Side-chain swaps in a nanobody against a HEPN domain protein

The target is a HEPN domain-containing protein from candidate phyla bacteria: MDYKEVVMYWKKTAEHDFDTMLGLKKLKRYSDCLFFGHIVLEKILKALVVKITKKQSPRIHDLVRLHDLAKLNLSEEYILFLKEVNNFNIATRYPDFKLQFYQVCTRDFTEGYYKRIVALYEMLCQKLK

The starting nanobody is: DVQLVESGGGLVQAGGSLRLSCAASGFTSDGDIMYWGRQAPGKGREWVSGIMSSGVPLAYASSVKGRFTISRDNAKNTLYLQMNNLKPEDTALYYCARAVQGDDIKAYWGQGTQVTVSS

Computed backbone of the complex, before any changes:
């Protein structure tokens, strides 16, 4: 598969999951919304990794590692944010945390992270162009 | 190699306080979740509380809410549990654990530190 087709694959699947994240927020499914926020950022970062390396992206969920592989050199503030978003994936997937994470994901907690995820996603989409 | 070493347990009278520490080594903390569990004699493991890499706590078990405080110092790679107003029913082996991203989520466990609360 040509690397440009792989970039487009990750971009299009990120767009699909972005729409899902928006829907989950509207439905007040806050923990699921933030879980999809991780997935959306993972997929757009994978597109950027493929664009720079011209190779398939590795099978990882760690957003900081993907950022490094994409050679984005974002500021420390963004790196700390990616670490926080990684936690949403862990908390949703690891059974011991899921019910506790659900309780943390109030409207206000979710809204703050949701807005930052959307802003970062849009910035990363621009870097892909 | 990842190691988690708990400390700060001991014998304390009811109403007393203890501060537990868990030192993590052999791995840097990049997007991990750390947590405390406990196991009393003859009982299963009980969730106490967890904390995200940002320092935001996960929910506390109802039995400890308002009495225990979880915190972390990422520069020292250390997890803490401040335990106030201890009760005999808090007697347990307290262990720390760490969930990290890898190919899949990996969990690491310490050996635990004993807390004994006398009446």
């Amino acid at each position: 598969m040509d690397y440009k087709e792989v970039v487009m694959y990750w971009k299009k699947t990120a767009e699909h999951d972005f729409d899902t994240m928006l829907g989950l927020k509207k439905l007040k499914r806050y923990s699921d919304c933030l879980f999809f926020g991780h997935i959306v950022l993972e997929k757009i970062l994978k597109a950027l990794v493929v664009k720079i390396t011209k190779k398939q992206s590795p099978r990882i969920h760690d957003l900081v590692r993907l950022h490094d592989l994409a050679k984005l050199n974002l500021s420390e503030e963004y790196i700390l944010f990616l670490k926080e978003v990684n936690n949403f994936n862990i908390a949703t997937r690891y059974p011991d945390f899921k019910l506790q994470f659900y309780q943390v994901c109030t409207r206000d907690f979710t809204e703050g992270y949701y807005k930052r995820i959307v802003a970062l996603y849009e910035m990363l989409c621009q870097k892909l162009k | 190699d990842v190691q988690l070493v708990e400390s700060g347990g001991g014998l304390v009278q009811a109403g007393g306080s203890l501060r537990l520490s868990c030192a993590a080594s052999g791995f840097t903390s990049d997007g991990d979740i750390m947590y405390w569990g406990r196991q009393a004699p003859g009982k299963g493991r009980e969730w106490v509380s967890g904390i995200m890499s940002s320092g935001v706590p996960l929910a506390y078990a109802s039995s400890v809410k308002g009495r225990f405080t979880i915190s972390r110092d990422n520069a020292k790679n250390t997890l803490y549990l401040q335990m106030n107003n201890l009760k005999p029913e808090d007697t347990a082996l307290y262990y720390c654990a760490r969930a990290v991203q890898g190919d899949d989520i990996k969990a690491y466990w310490g050996q635990g530190t004993q807390v004994t609360v006398s009446s």

Residues are numbered sequentially along each chain, not by an antibody scheme. The target site is largely helical, with hydrophobic Ile90, Ala91, Tyr94 and Phe97 among polar residues such as Asp62, Lys83, Asn87 and Arg93. The binder meets it with all three CDR loops and framework Trp47. All structures and outcomes here are model predictions, and experiments might show otherwise.

1. The first mutant swaps isoleucine 105 to phenylalanine in CDR3, where isoleucine rests against the target's Ile90, Arg93 and Tyr94. If this swap is introduced, the predicted verdict for binding is no real change. The ring keeps the last two contacts, and binder Gln101 gains a hydrogen bond to target His38, perhaps an even trade. The starting design remains the incumbent, the best so far.

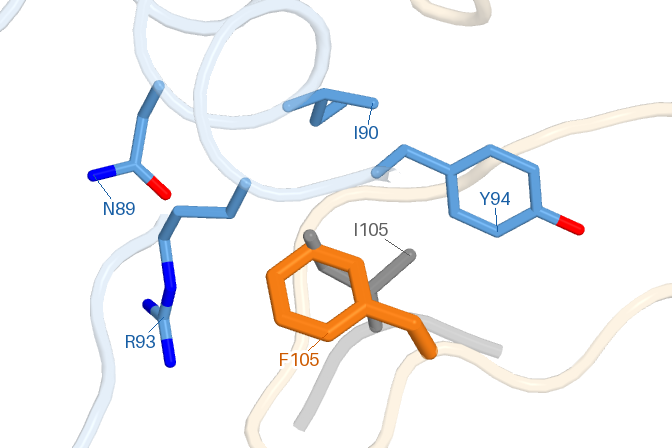
Isoleucine 105 (gray) to phenylalanine (orange), with target Ile90, Arg93 and Tyr94 in blue. Each close-up shows one of several predicted models, with close polar atoms joined by dashes; the text follows the consensus of the predictions, so the two can differ.

2. Aspartate 104 to threonine replaces a CDR3 residue that forms a salt bridge with target Arg93. With threonine in place, the binder is predicted to roughly match the incumbent. Threonine finds no steady partner, suggesting that the bridge contributes little.

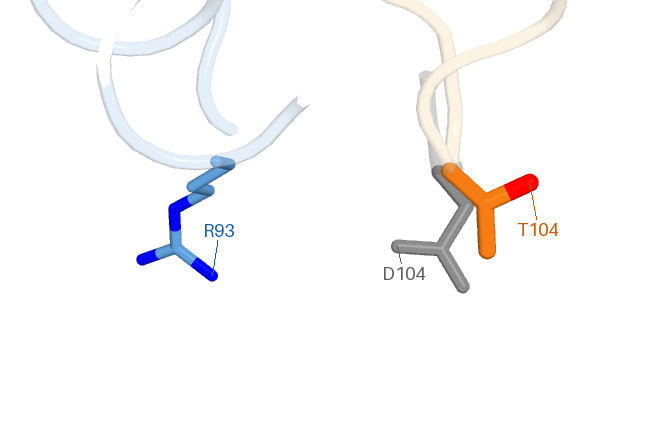
Aspartate 104 to threonine, with target Arg93.

3. Isoleucine 33 to phenylalanine enlarges a CDR1 residue nestled among target Asn87, Ile90, Ala91 and Phe97. If you make this swap, predicted binding goes down. The mutant cannot be placed reliably on the target, so crowding by the ring is only a guess.

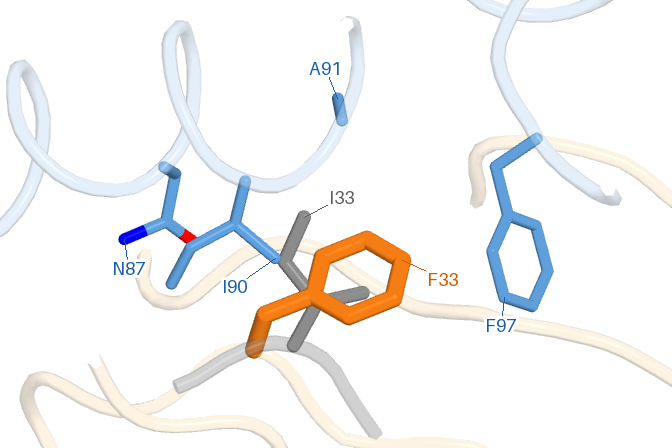
Isoleucine 33 to phenylalanine, with target Asn87, Ile90, Ala91 and Phe97.

4. This CDR1 mutant combines aspartate 30 to asparagine with glycine 31 to serine. The aspartate forms a salt bridge with target Lys83, while the glycine only grazes the surface. If both are introduced, the predicted verdict is improvement. Asn30 hydrogen-bonds to target Asp62, and Ser31 to target Asn86. These bonds may outweigh the lost bridge, though neither swap can be credited alone. Both carry forward.

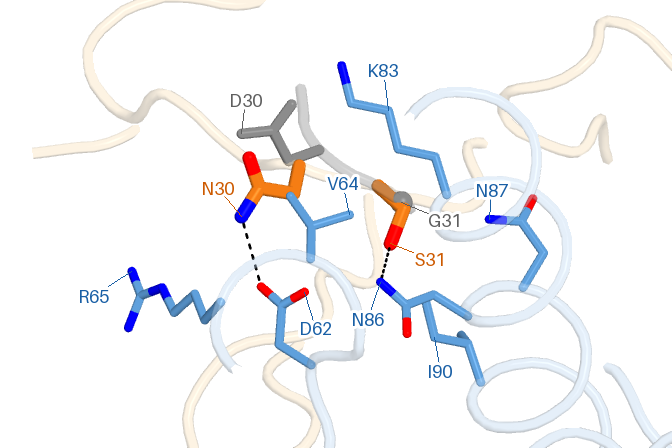
Aspartate 30 to asparagine and glycine 31 to serine, with target Asp62, Lys83 and Asn86.

5. Aspartate 32 to leucine in CDR1 accompanies glutamine 101 to leucine in CDR3. The aspartate skims target Asn87 and Ile90; the glutamine touches target Asp62 and Ile90 and hydrogen-bonds to Asn89. With both leucines in place, the binder is predicted to fall far below the incumbent. No dependable pose emerges to show why.

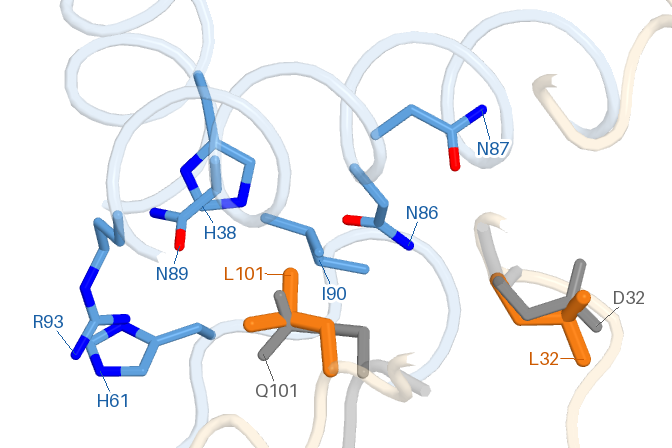
Aspartate 32 and glutamine 101 to leucine, with target Asn87, Asn89 and Ile90.

6. Methionine 52 to phenylalanine alters a CDR2 residue lying against target Asn87. If you make this swap, predicted binding stays about level. The ring also reaches target Phe101, but binder Leu58 loses touch with that residue and Phe97, so gains and losses may cancel. Methionine stays.

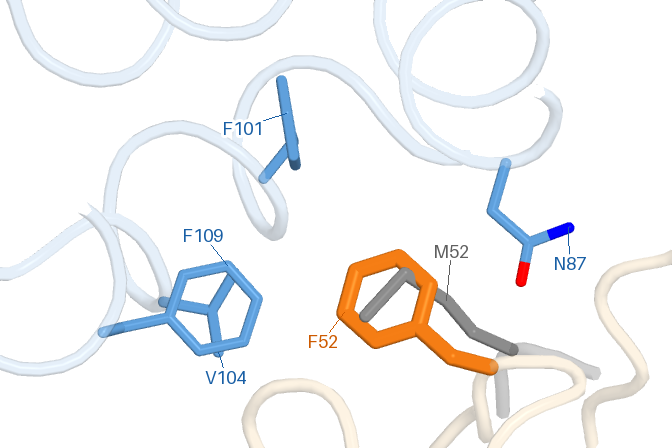
Methionine 52 to phenylalanine, with target Asn87 and Phe101.

7. Isoleucine 105 to aspartate puts a charge where the binder touches target Ile90, Arg93 and Tyr94. The computed verdict for binding is improvement. Aspartate trades that packing for a salt bridge with Arg93, a plausible source of the gain, although contacts also shift elsewhere. This mutant becomes the incumbent.

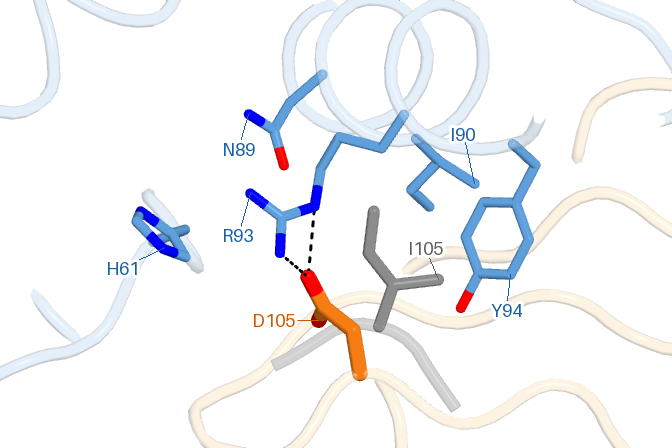
Isoleucine 105 to aspartate, with target Ile90, Arg93 and Tyr94.

8. Alanine 99 to tyrosine enlarges a CDR3 residue sitting against target Tyr94 and Phe97. With tyrosine in place, the binder is predicted to underperform the incumbent. It adds a hydrogen bond to target Asp96, but binder Val100 and Lys106 lose their backbone bonds to target Tyr94. The ring probably nudges the loop out of position.

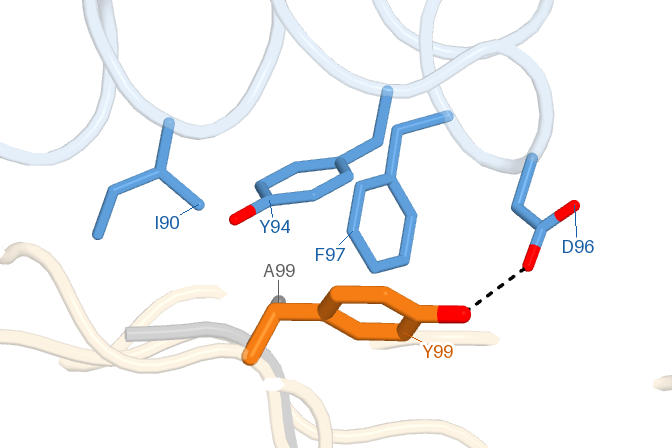
Alanine 99 to tyrosine, with target Tyr94, Asp96 and Phe97.

9. Aspartate 105 to leucine replaces the residue now paired with target Arg93. If you make this swap, predicted binding goes up. Leucine lies against target Arg93 and Tyr94, while binder Gly102 gains a backbone hydrogen bond to that arginine and binder Asp103 bonds to target His61. Leucine and aspartate have similar outlines, so shape may matter more here than charge. Leu105 carries forward.

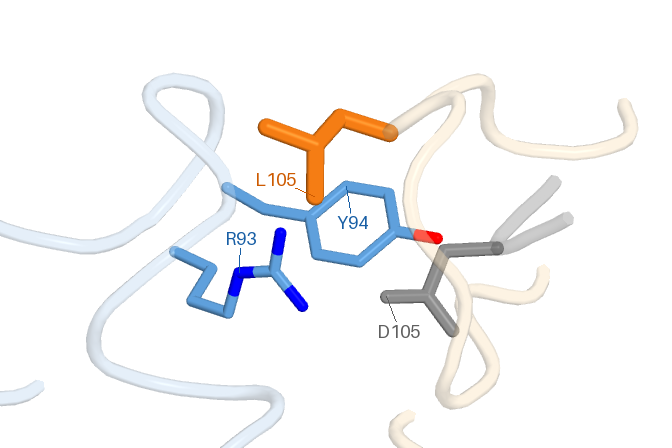
Aspartate 105 to leucine, with target Arg93 and Tyr94 and the old binder laid onto the new pose.

10. Asparagine 30 to tryptophan comes with tyrosine 35 to histidine, both in CDR1. The asparagine hydrogen-bonds to target Asp62 and touches Val64 and Lys83; the tyrosine bonds to target Asp96 and leans on Phe97. If both swaps are introduced, the predicted verdict is severe impairment. Either could disrupt a polar anchor, but without a trustworthy pose the cause stays open.

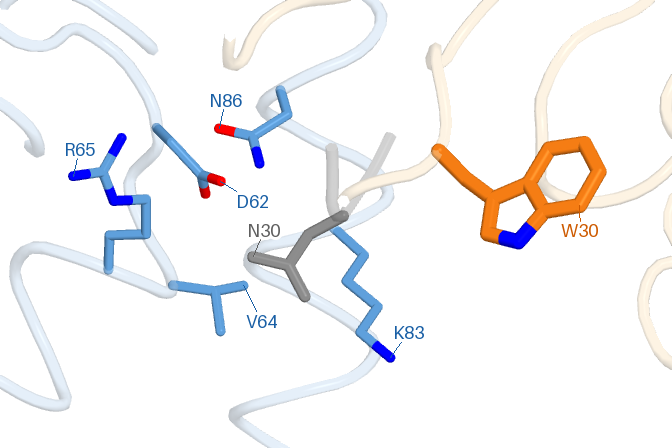
Asparagine 30 to tryptophan, laid onto the earlier design's pose, with target Asp62, Val64 and Lys83.

11. Lysine 106 to tyrosine changes a CDR3 residue that only brushes target Tyr94. With this swap in place, the binder is predicted to trail the incumbent. Its backbone now bonds to Tyr94, but target Arg93 loses its hydrogen bond with binder Gly102 and its salt bridge with binder Asp103, probably the greater cost.

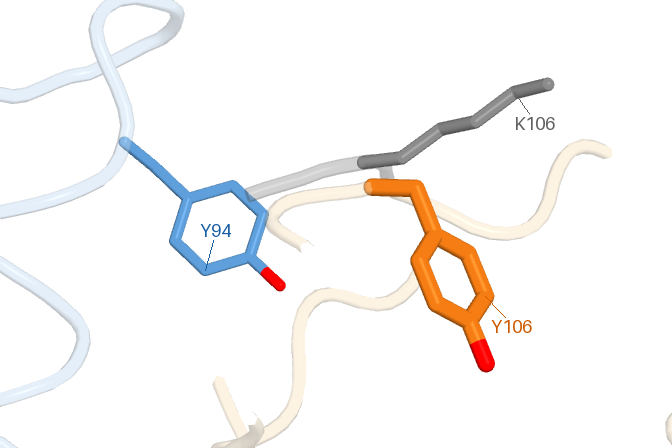
Lysine 106 to tyrosine, with target Tyr94.

12. Alanine 59 to tyrosine replaces a CDR2 methyl group that meets target Gln100 and Gln103. If you make this swap, predicted binding drops sharply. Tyrosine keeps only the Gln100 contact, and binder Tyr35 loses its packing against target Asp96. The added bulk may shift how the whole nanobody sits.

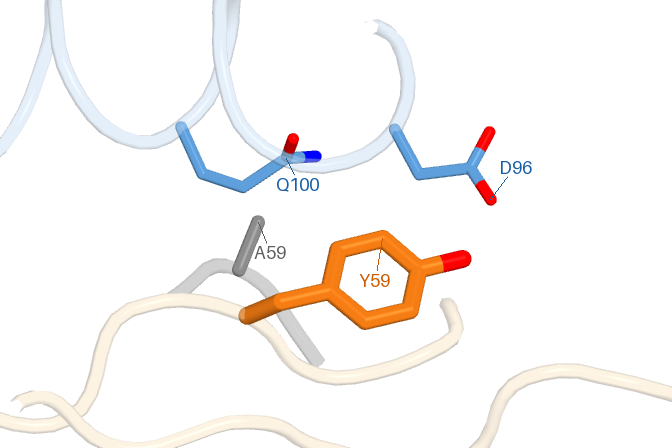
Alanine 59 to tyrosine, with target Asp96 and Gln100 and the old binder laid onto the new pose.

13. Aspartate 32 to serine changes the CDR1 residue that skims target Asn87 and Ile90. The computed verdict for binding is impairment. Serine makes equally faint contact, so the effect is probably indirect, perhaps through loop shape. Binder Asn30 parts from target Lys83, and backbone bonds are both gained and lost elsewhere.

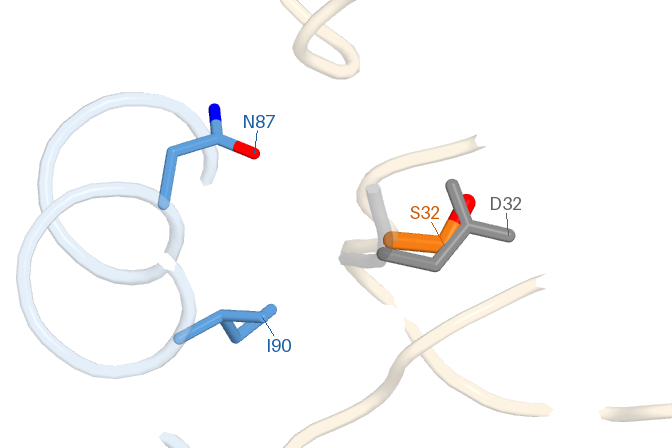
Aspartate 32 to serine, with target Asn87 and Ile90.

14. This mutant pairs asparagine 30 to aspartate with methionine 52 to leucine. The asparagine bonds to target Asp62, and the methionine contacts target Asn87 and Phe101. With both swaps in place, the binder is expected to underperform the incumbent. Leu52 keeps methionine's partners, whereas Asp30 merely grazes target Lys83. Repulsion from target Asp62 is plausible, though the swaps are not tested separately.

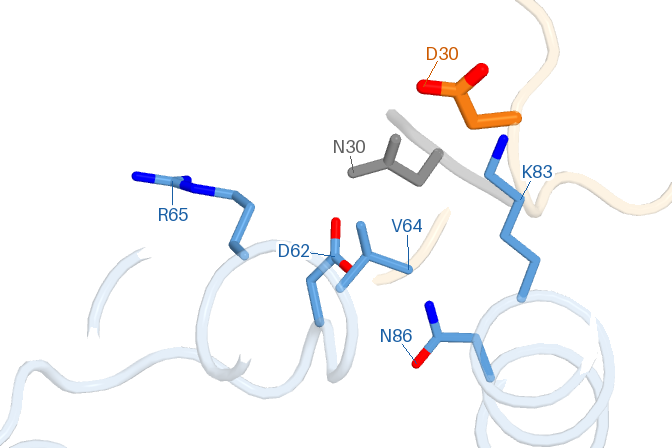
Asparagine 30 to aspartate, with target Asp62, Val64 and Lys83.

15. Glutamine 101 to phenylalanine joins aspartate 103 to tyrosine in CDR3. The glutamine now hydrogen-bonds to the target's His38, Asn86, Asn89 and His61 backbone; the aspartate engages target His61 and Arg93. If you make both swaps, predicted binding falls steeply. Phe101 of the binder packs into the site without those bonds, and its Tyr103 rests on target Arg59. Packing apparently cannot replace this polar network.

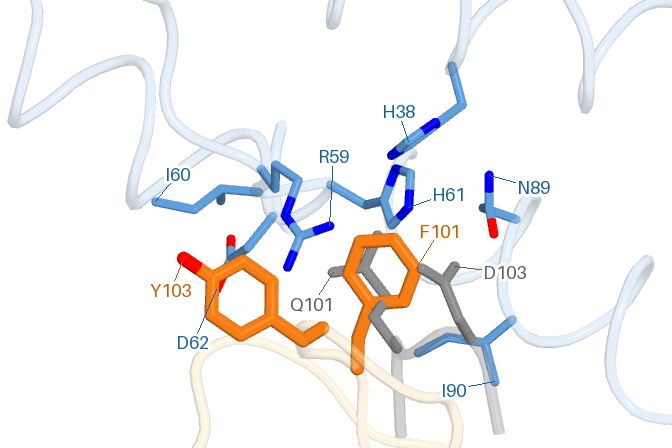
Glutamine 101 to phenylalanine and aspartate 103 to tyrosine, with target His38, Arg59, His61 and Asn89.

16. Glutamine 101 to valine changes the same hydrogen-bonding residue on its own. If it is introduced, the predicted verdict is severe impairment. Valine touches target His61, Asp62, Asn86 and Ile90 but forms no hydrogen bonds, and binder Asn30 loses its hold on target Asp62. Glutamine's reach and amide seem to matter, consistent with the leucine and phenylalanine double mutants.

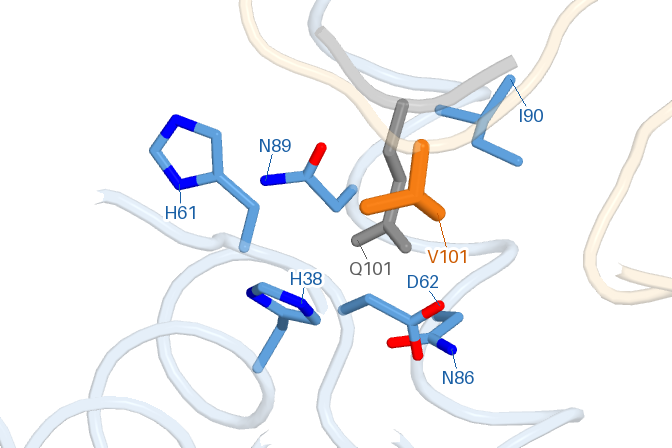
Glutamine 101 to valine, with target His38, His61, Asn86 and Asn89.

The best design overall is mutant 9, which carries Asn30, Ser31 and Leu105 and is predicted to bind far better than the start: DVQLVESGGGLVQAGGSLRLSCAASGFTSNSDIMYWGRQAPGKGREWVSGIMSSGVPLAYASSVKGRFTISRDNAKNTLYLQMNNLKPEDTALYYCARAVQGDDLKAYWGQGTQVTVSS

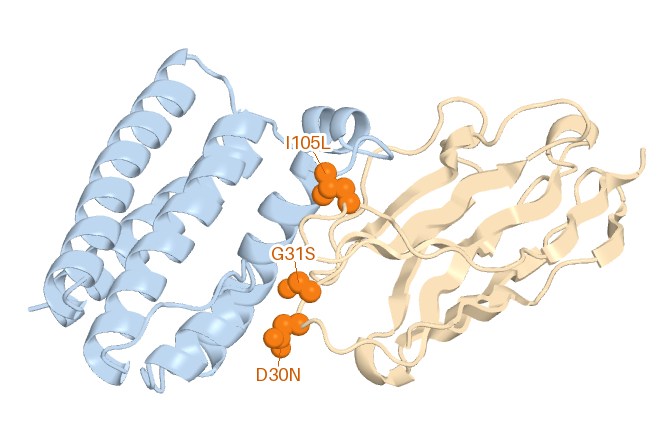
The final complex, with the target pale blue, the binder pale orange and side chains that differ from the start as orange spheres.

Against this target, the predictions favor well-placed polar groups around a snug hydrophobic patch. Binder position 101 calls for glutamine, whose amide can both donate and accept hydrogen bonds among target His38, His61, Asn86 and Asn89. In CDR1, the neutral pair Asn30 and Ser31 suits target Asp62 and Asn86. Leucine is the best residue tried at binder position 105, lying against target Arg93 and Tyr94 while binder Gly102 and Asp103 hold the arginine. Binder Ile33, Tyr35, Trp47, Leu58 and Ala99 surround target Phe97.

The predictions disfavor aromatic swaps at binder positions 33, 59, 99 and 106, hydrophobic replacements for Gln101, and serine in place of Asp32, despite that residue's scant contact. A new contact is best judged alongside whatever the rest of the interface gives up for it.